# Antibody Fv variants against a dinitrogenase cofactor biosynthesis protein

The target is a dinitrogenase iron-molybdenum cofactor biosynthesis domain-containing protein from Pseudodesulfovibrio.

Target sequence: MELCIAGYQNRVATLLETATELRLYSLEEKDVVASGMTAMPTAGACALPSYLKAMGVDIVICGGLGKAAKDGFEAMGIQVIPWVKGPIEGVLTAYIEDSMDRMIMPGRSATTAF

Starting Fv, with heavy (HC) and light (LC) chains each numbered sequentially: VH: QVQLQESGPGLVKPSETLSLTCTVSGFSDPHAATHWVRQAPGKGLEWLGVIFTDGVAFYNTPFTSRLTISVDTSKNQFSLKLSSVTAADTAVYYCARLKSFAFEHWGQGTLVTVSS VL: EIVLTQSPDFQSVTPKEKVTITCRASQSVFKLLHWYQQKPDQSPKLLIKHGSKLESGIPSRFSGSGSGTDFTLTINSLEAEDAATYYCQQSQQLPFTFGQGTKLEIK

Modelled complex:
């Protein structure tokens, strides 16, 4: 399973379009078997659904995003986990441990489905 | 484990269409992408494009007018058609699967020669 | 598109020696750089992914290092079976591209 966390300065970017780094993880059960980092596509967040599809990403973790971005990910079959905050390493740990609720922005819901 | 097998004609005449099939067998991830890569004799590797089981495809820019990649999910078959071929299209053609952001699985390859 | 340039193009080496192959990218690929081995009449075989992660089943004499634009594949005691052509490949952006290859032969 291939996971992307959209980040800024080692934290989940508050807004998807402000992300400057994409952290890429390959997971087998609870194990991180490969990891990498790359930049946001030059065309910005509007190109992100196609880019992550081409990379084989299954799930993206991000902060706030608009309906257009959400629809773009859904059109590509990519699951979105939105409204996430905190350090990227802590978010990764929370995802693996199935404890993402503690990483959700106040007043929001961590739904894995749109 | 996942196995990929390319098949098609070994010889194609200039200006005609090259048609290949990649059959995927063993345990298959229905969301995994299938890529096409070629290698001219004695030359390096060239990425041609990718298709997903939902039909989304991306092509390398020089091939966008001549290349079509398609999928038949009921048969786990991925097809490549390259029109208007020349001798420059003589190559071994591979299908491959991207996993963990790298090409972990490759078919054995099939040689296509473009000759009159 | 991202051009990958390998060095050297060809090297004749003695068994047990250390071999170093470099790959330079025309722009940063971060850690999305992978190494493949290809023997005559065979498909490419993944050796190293994400710059330095050794693929399962690959001998520990193979190692990779680097990030950004400069990457190195090292064979720390060449075996006769390591005679092959080696390719780097980037997956930072489409089109995915390969280096031109480095052919190793045994003296």
């Amino acid at each position: 399973m291939e996971l992307c966390i959209a980040g800024y300065q080692n934290r989940v970017a508050t807004l998807l379009e402000t992300a400057t780094e994409l952290r890429l993880y390959s997971l087998e059960e609870k194990d991180v078997v490969a990891s990498g980092m790359t930049a946001m596509p030059t065309a910005g967040a509007c190109a992100l659904p196609s880019y992550l599809k081409a990379m084989g990403v299954d799930i993206v973790i991000c902060g706030g995003l608009g309906k257009a971005a959400k629809d773009g990910f859904e059109a590509m079959g990519i699951q979105v986990i939105p409204w996430v905050k905190g350090p990227i390493e802590g978010v990764l740990t929370a995802y693996i441990e199935d404890s993402m609720d503690r990483m959700i922005m106040p007043g929001r819901s961590a739904t894995t489905a749109f | 484990q996942v196995q990929l097998q390319e098949s098609g004609p070994g010889l194609v005449k200039p200006s005609e269409t090259l048609s290949l099939t990649c059959t995927v067998s063993g345990f298959s991830d229905p969301h995994a992408a299938t890529h096409w890569v070629r290698q001219a004799p004695g030359k390096g590797l060239e990425w041609l494009g990718v298709i997903f089981t939902d039909g989304v495809a991306f092509y390398n820019t020089p091939f966008t007018s001549r290349l079509t990649i398609s999928v038949d999910t009921s048969k786990n078959q991925f097809s490549l058609k390259l029109s208007s071929v020349t001798a420059a299209d003589t190559a071994v053609y591979y299908c491959a699967r991207l996993k963990s952001f790298a090409f972990e699985h490759w078919g054995q390859g099939t040689l296509v020669t473009v000759s009159s | 598109e991202i051009v990958l340039t390998q060095s050297p193009d060809f090297q004749s080496v003695t068994p047990k020696e250390k071999v170093t192959i470099t790959c330079r990218a025309s722009q940063s690929v971060f850690k999305l750089l992978h190494w493949y081995q290809q023997k005559p009449d065979q498909s490419p075989k993944l050796l190293i992914k994400h710059g330095s992660k050794l693929e399962s089943g690959i001998p520990s004499r193979f190692s990779g290092s680097g990030s950004g634009t400069d990457f190195t594949l090292t064979i720390n005691s060449l075996e006769a079976e390591d005679a092959a052509t080696y390719y780097c490949q980037q997956s930072q952006q489409l089109p995915f591209t390969f280096g031109q290859g480095t052919k190793l032969e045994i003296k």

Every structure and every effect on binding described here comes from computation, not experiment.

## The HC CDR3 and LC loops along the target's strands

The first mutant, HC Ser100→Asp/Phe101→Lys, is expected to reduce affinity sharply. In the starting design, HC Phe101 rests against target Glu2 and Met55, while HC Ser100 grazes target Glu2 and Ser26. The mutant cannot be placed reliably on the target. Losing the ring and bringing an acid near target Glu2 could both contribute, but the pair does not separate them. The starting design remains the baseline.

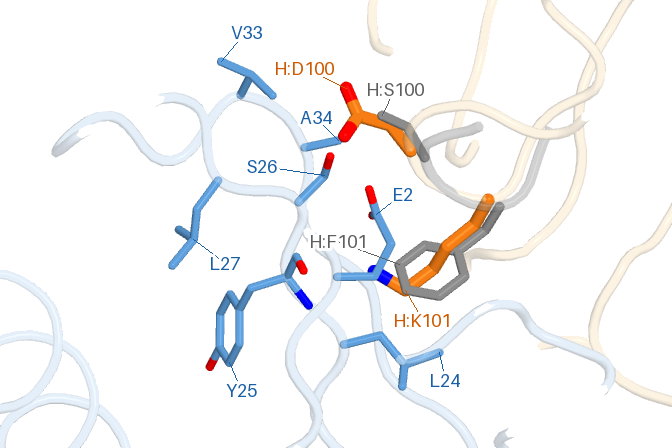
HC Ser100→Asp/Phe101→Lys overlaid on the earlier pose, with old side chains in gray, new ones in orange and target residues, including Glu2 and Ser26, in blue. Throughout, dashed lines are the polar contacts of just the one model drawn; the text goes by what most predictions agree on, which may be fewer bonds.

With LC Lys53→Glu, predicted binding is reduced. This CDR2 lysine only brushes target Val33, and the glutamate makes similarly faint contact with Val33, Ala34 and Ser35. Such marginal contacts do not explain the loss, though the charge reversal may matter on a stretch of the target that includes Glu28.

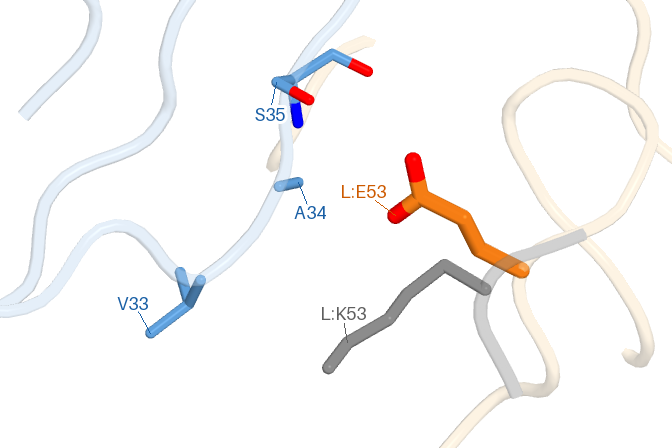
LC Lys53→Glu beside target Val33, Ala34 and Ser35.

LC Leu32→Asp is predicted to be strongly deleterious. The CDR1 leucine makes only glancing contact with target Leu24, yet the aspartate mutant has no dependable binding mode. A carboxylate is costly to strip of water, and this largely nonpolar patch probably offers little in return.

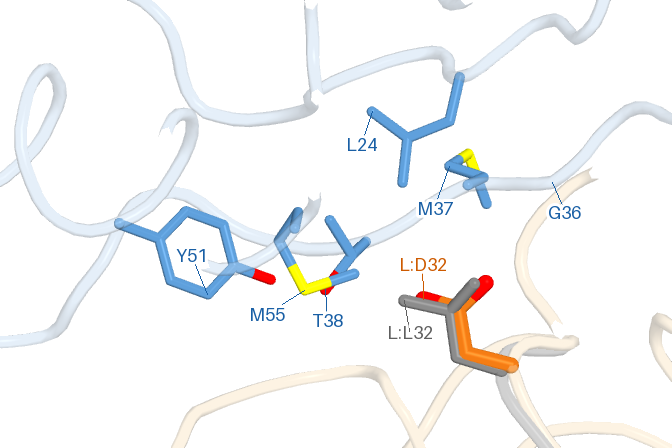
LC Leu32→Asp overlaid on the earlier pose, near target Leu24, Met37, Tyr51 and Met55.

The double mutant HC Ser100→Glu/LC Phe30→His underperforms badly in silico. In the baseline, LC Phe30 lies against target Met37, a favorable pairing of aromatic ring and thioether. The mutant's placement is too uncertain to assign contacts. Histidine may be too polar a partner for methionine, or an acid at HC 100 may be repelled by target Glu2.

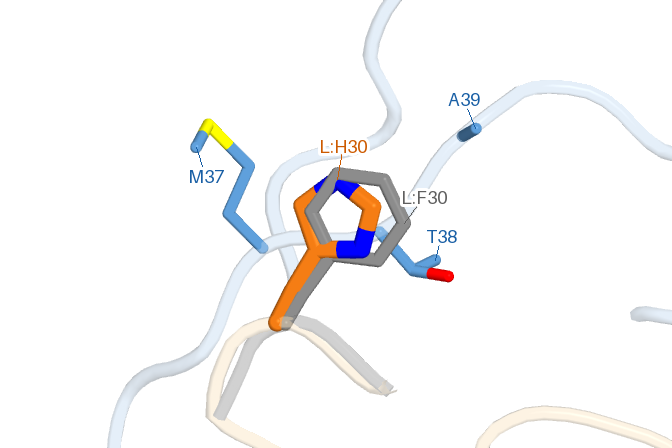
LC Phe30→His overlaid on the earlier pose, with target Met37, Thr38 and Ala39.

LC His50→Phe leaves predicted binding essentially unchanged. The CDR2 histidine sits against target Ala34, and phenylalanine extends that contact to Ser35 and Gly36. These small residues presumably offer little extra hydrophobic surface to bury. The baseline keeps its histidine.

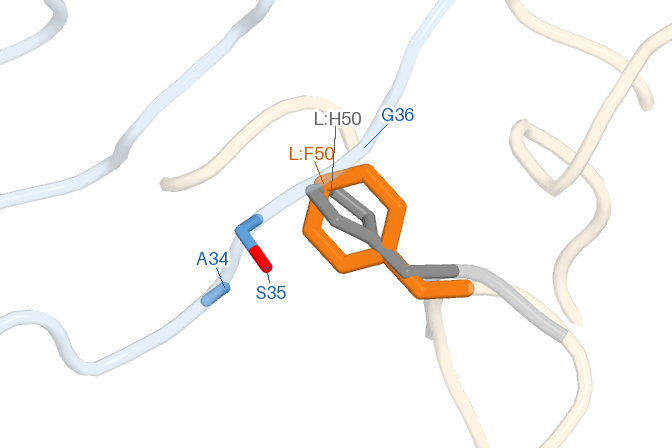
LC His50→Phe against target Ala34, Ser35 and Gly36.

## The HC CDR2 at the target's helices

HC Phe52→Lys/LC Lys49→Thr is expected to enhance affinity, and it becomes the baseline. HC Phe52 covers target Lys53 and Ala54. The lysine keeps both contacts, reaches target Met76 and Ser50, and hydrogen-bonds to the serine, so its flexible chain and polar tip may fit this helical surface better than a rigid ring. LC 49 is a framework position with no persistent target contact as either residue, but an indirect contribution cannot be excluded.

The interface also adjusts elsewhere. LC Leu32 settles against target Gly36, and LC Gln92 gains a backbone hydrogen bond with target Thr38. Less favorably, HC Asp29 comes close to the like-charged target Asp58.

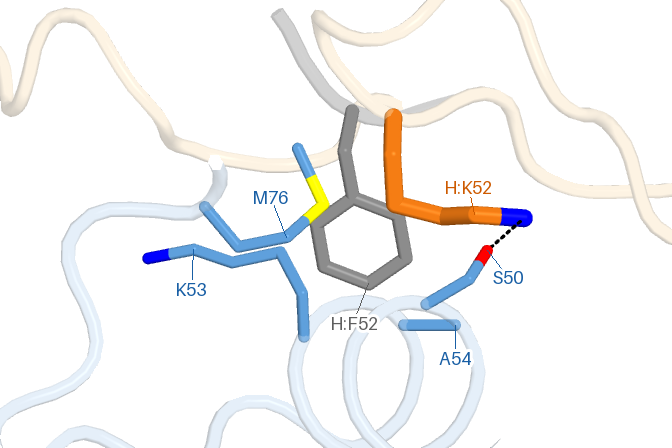
HC Phe52→Lys with target Ser50, Lys53, Ala54 and Met76, the earlier binder overlaid on the mutant's pose.

For HC Asp54→Leu/LC His50→Tyr, predicted binding is greatly reduced. In the baseline, HC Asp54 leans on target Met76 and LC His50 on target Ala34; the mutant yields no convincing complex. Leucine looks a natural partner for methionine, and phenylalanine is tolerated at LC 50, so the contacts alone do not account for this. The missing carboxylate and the added hydroxyl are both candidates.

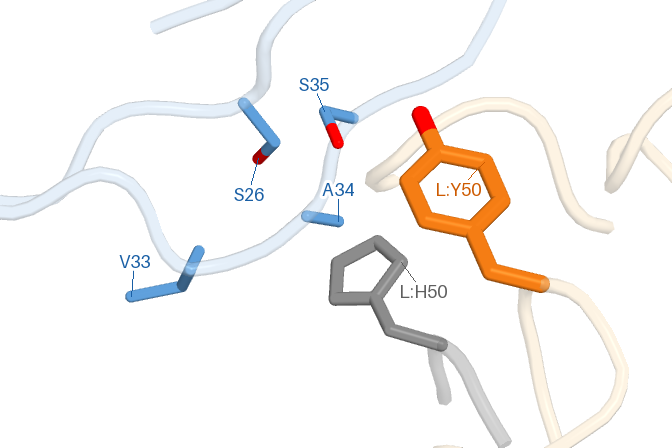
LC His50→Tyr near target Ser26, Val33, Ala34 and Ser35.

## The loops around target Met55 and Met37

LC Ser91→Tyr underperforms the baseline in silico. The CDR3 serine just reaches target Met55, and the much larger tyrosine still only skims Met55 and Ala34. HC Phe101 picks up a contact with target Val57, which suggests that the added bulk shifts its neighbors without finding a pocket of its own.

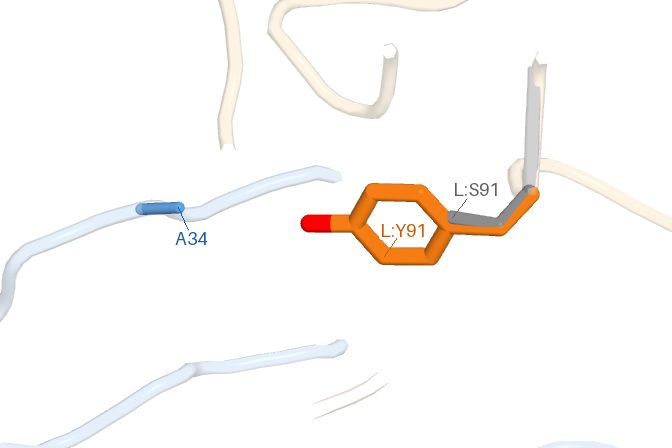
LC Ser91→Tyr beside target Ala34.

On its own, HC Phe101→Lys is predicted to be highly deleterious. The baseline ring now spreads across target Glu2, Leu24, Tyr25 and Ser26, whereas the lysine mutant finds no well-defined position. A possible salt bridge to target Glu2 is apparently not enough, perhaps because a long, charged side chain fits poorly against these strands. Here the substitution is damaging without any acid at HC 100.

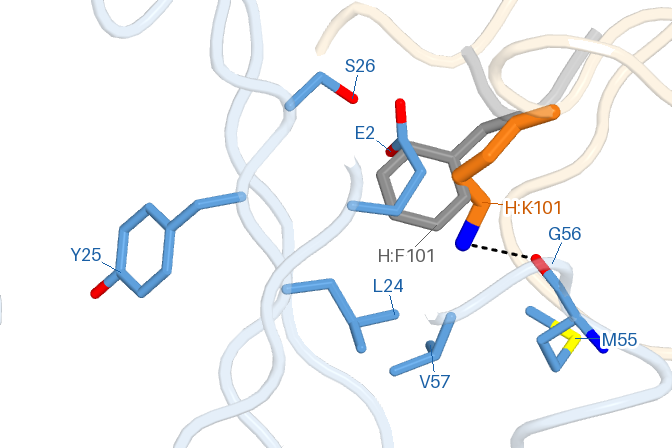
HC Phe101→Lys among target Glu2, Leu24, Tyr25, Ser26 and Met55.

A large drop in affinity is expected for HC Asp54→Ile/LC Phe96→Val. The original residues contact target Met76 and Met55, respectively, and no trustworthy model of the mutant complex emerges. Valine may be too short to cover Met55 as the ring does, although the branched, nonpolar residue at HC 54 could also be responsible.

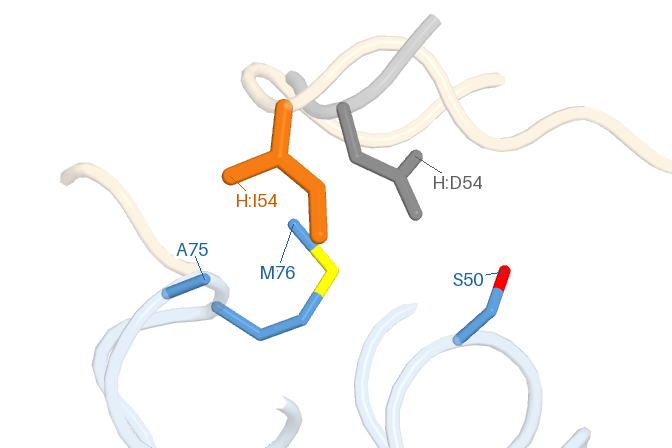
HC Asp54→Ile overlaid on the earlier pose, with target Ser50, Ala75 and Met76.

LC Phe30→Tyr is predicted to be neutral and is not carried forward. Both rings lie over target Gly36 and Met37. The aromatic face seems to do the work, with the hydroxyl adding no contact.

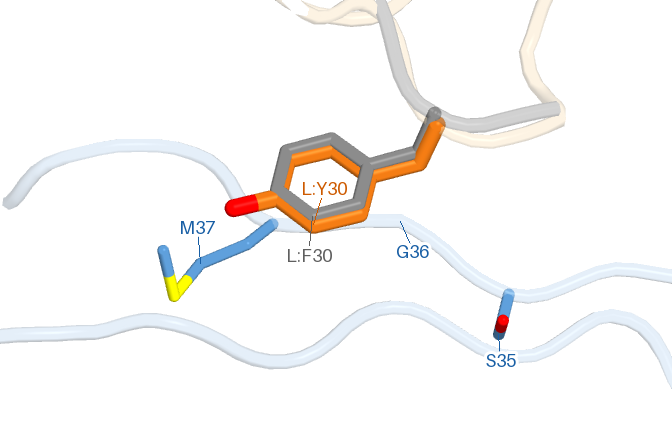
LC Phe30→Tyr over target Ser35, Gly36 and Met37.

HC Phe101→Ile/LC His50→Val underperforms by a wide margin in silico. It removes the HC ring spanning target Glu2 and Leu24 through Ser26, along with the LC ring on target Ala34, and leaves the binding mode unresolved. Both replacements are β-branched and may lie against the strands less readily than planar groups, but neither is tested alone.

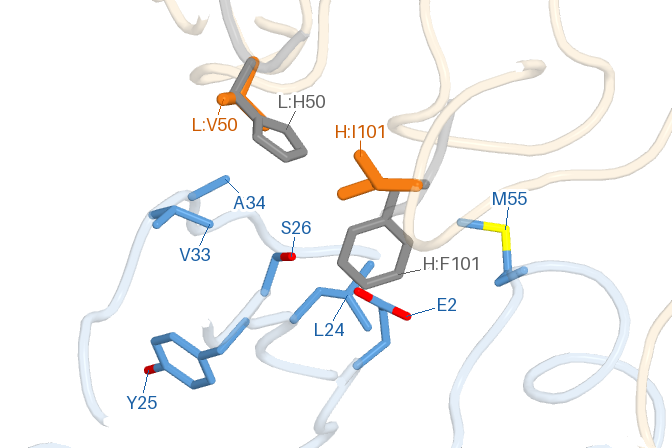
HC Phe101→Ile/LC His50→Val overlaid on the earlier pose, with target Glu2, Leu24, Tyr25, Ser26 and Ala34.

## Target Ser50 and the polar groups of the strands

With HC Lys52→Ala, predicted binding is improved, and the mutant becomes the baseline. Alanine gives up the lysine's hydrogen bond and its contacts with target Lys53, Ala54 and Met76, touching only Ser50. Its neighbors step in: HC Asp54 hydrogen-bonds to target Ser50, and HC Val56 closes against the same residue. Farther away, LC Lys31 meets target Ala34, HC Asp29 is no longer close to target Asp58, and HC His31 loses contact with target Gly77.

The likely reading is that a small side chain lets the whole loop seat better on the helix. Removing a positive charge beside target Lys53 may help too.

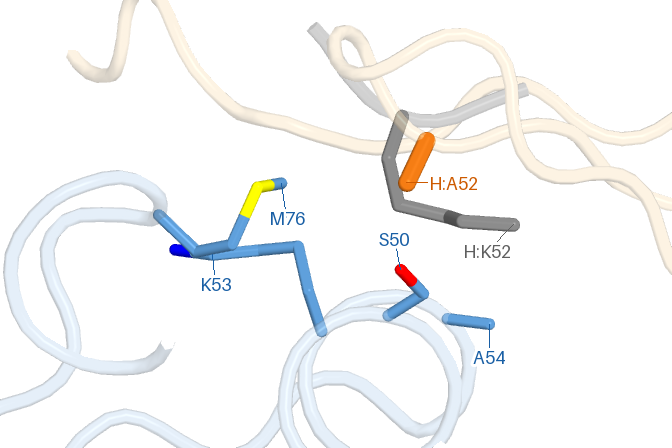
HC Lys52→Ala facing target Ser50, Lys53, Ala54 and Met76.

LC Lys31→Thr/Gln92→Asn is predicted to be beneficial, and both substitutions join the baseline. LC Thr31 loses the lysine's contact with target Ala34, but it keeps the main-chain hydrogen bond with target Ser35 and adds a side-chain bond to that residue's backbone. LC Asn92 preserves the glutamine's hydrogen bond to the backbone of target Met37, while shedding the packing on Met37 and the bond to Thr38. LC His50 also gains a hydrogen bond to the backbone of target Val33. Short polar side chains appear to suit this strand's available peptide groups, though the gain cannot be assigned to either substitution.

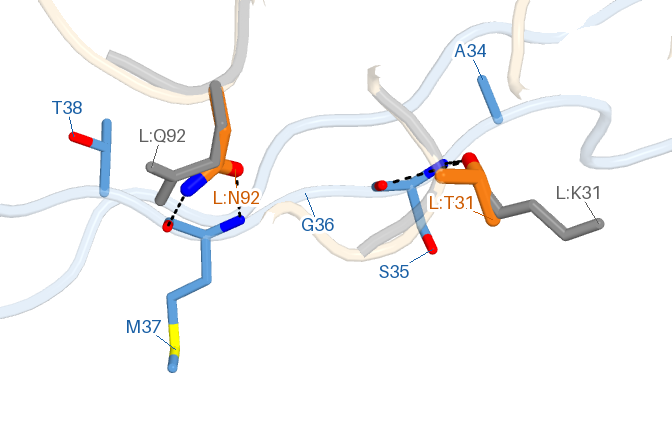
LC Lys31→Thr/Gln92→Asn along target Ala34 through Thr38.

Predicted binding is about unchanged for HC Asp54→Trp/Phe101→Asn, so the baseline stands. HC Trp54 gives up the aspartate's hydrogen bond to target Ser50 and only grazes Ala75 and Met76. The loop rearranges, with HC Ala52 moving from target Ser50 to Lys53 and HC Val56 trading its packing on Ser50 for a backbone hydrogen bond.

HC Asn101 replaces the ring's packing on target Glu2, Tyr25 and Ser26 with hydrogen bonds to Glu2 and Ser26, and HC Ser100 also bonds to that glutamate. A compact polar network can apparently stand in for the ring in this background, although a gain at one position could be masking a loss at the other.

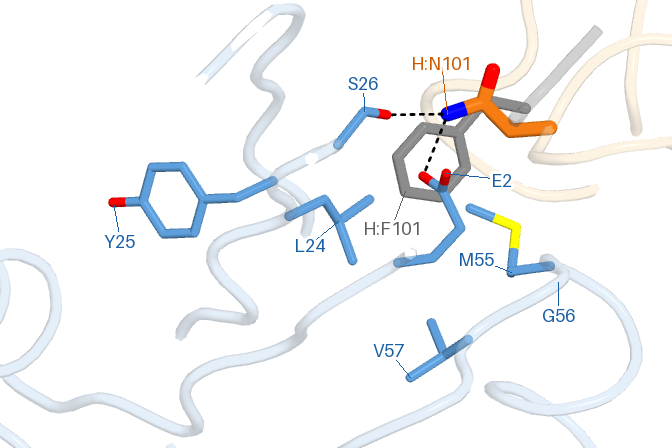
HC Phe101→Asn with target Glu2, Leu24, Tyr25 and Ser26.

## The interface as a whole

The best design of the series carries HC Phe52→Ala and LC Lys31→Thr/Lys49→Thr/Gln92→Asn. It far outperforms the starting Fv in silico, and its interface is modelled with confidence.

Final sequence: VH: QVQLQESGPGLVKPSETLSLTCTVSGFSDPHAATHWVRQAPGKGLEWLGVIATDGVAFYNTPFTSRLTISVDTSKNQFSLKLSSVTAADTAVYYCARLKSFAFEHWGQGTLVTVSS VL: EIVLTQSPDFQSVTPKEKVTITCRASQSVFTLLHWYQQKPDQSPKLLITHGSKLESGIPSRFSGSGSGTDFTLTINSLEAEDAATYYCQQSNQLPFTFGQGTKLEIK

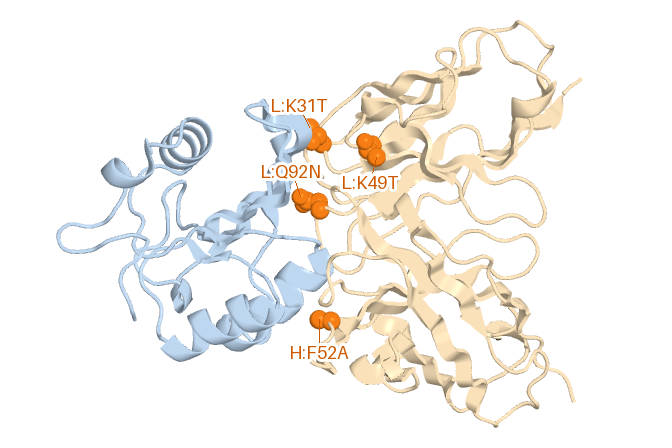
The final complex, with the target in pale blue, the Fv in pale orange and the side chains that differ from the start as orange spheres.

On the target's helices, the predictions favor a small residue at HC 52, with HC Asp54, Val56 and Phe58 gathered around target Ser50. HC His35 and Val50 meet target Ala54, while HC Asp29 forms a salt bridge with target Lys53 and HC His31 bonds to the backbone of target Ala75. The methionines are covered by nonpolar side chains: HC Leu98, LC Leu94 and LC Phe96 on target Met55, and either phenylalanine or tyrosine at LC 30 on target Met37.

Along the strands, the predictions favor short hydrogen-bonding residues at LC 31 and 92, taken together, with leucine at LC 32 and histidine or phenylalanine at LC 50. Lysine is preferred to glutamate at LC 53, consistent with its salt bridge to target Glu28 in the final model. HC 101 can pack as phenylalanine or, in the one pairing tried, hydrogen-bond as asparagine.

The clearest predicted liabilities are lysine at HC 101, an acid at LC 32 or 53, and a bulky ring at LC 91. Acids at HC 100, aliphatic residues at HC 54 or 101, tyrosine or valine at LC 50, histidine at LC 30 and valine at LC 96 also warrant caution, but the evidence against them comes only from double mutants.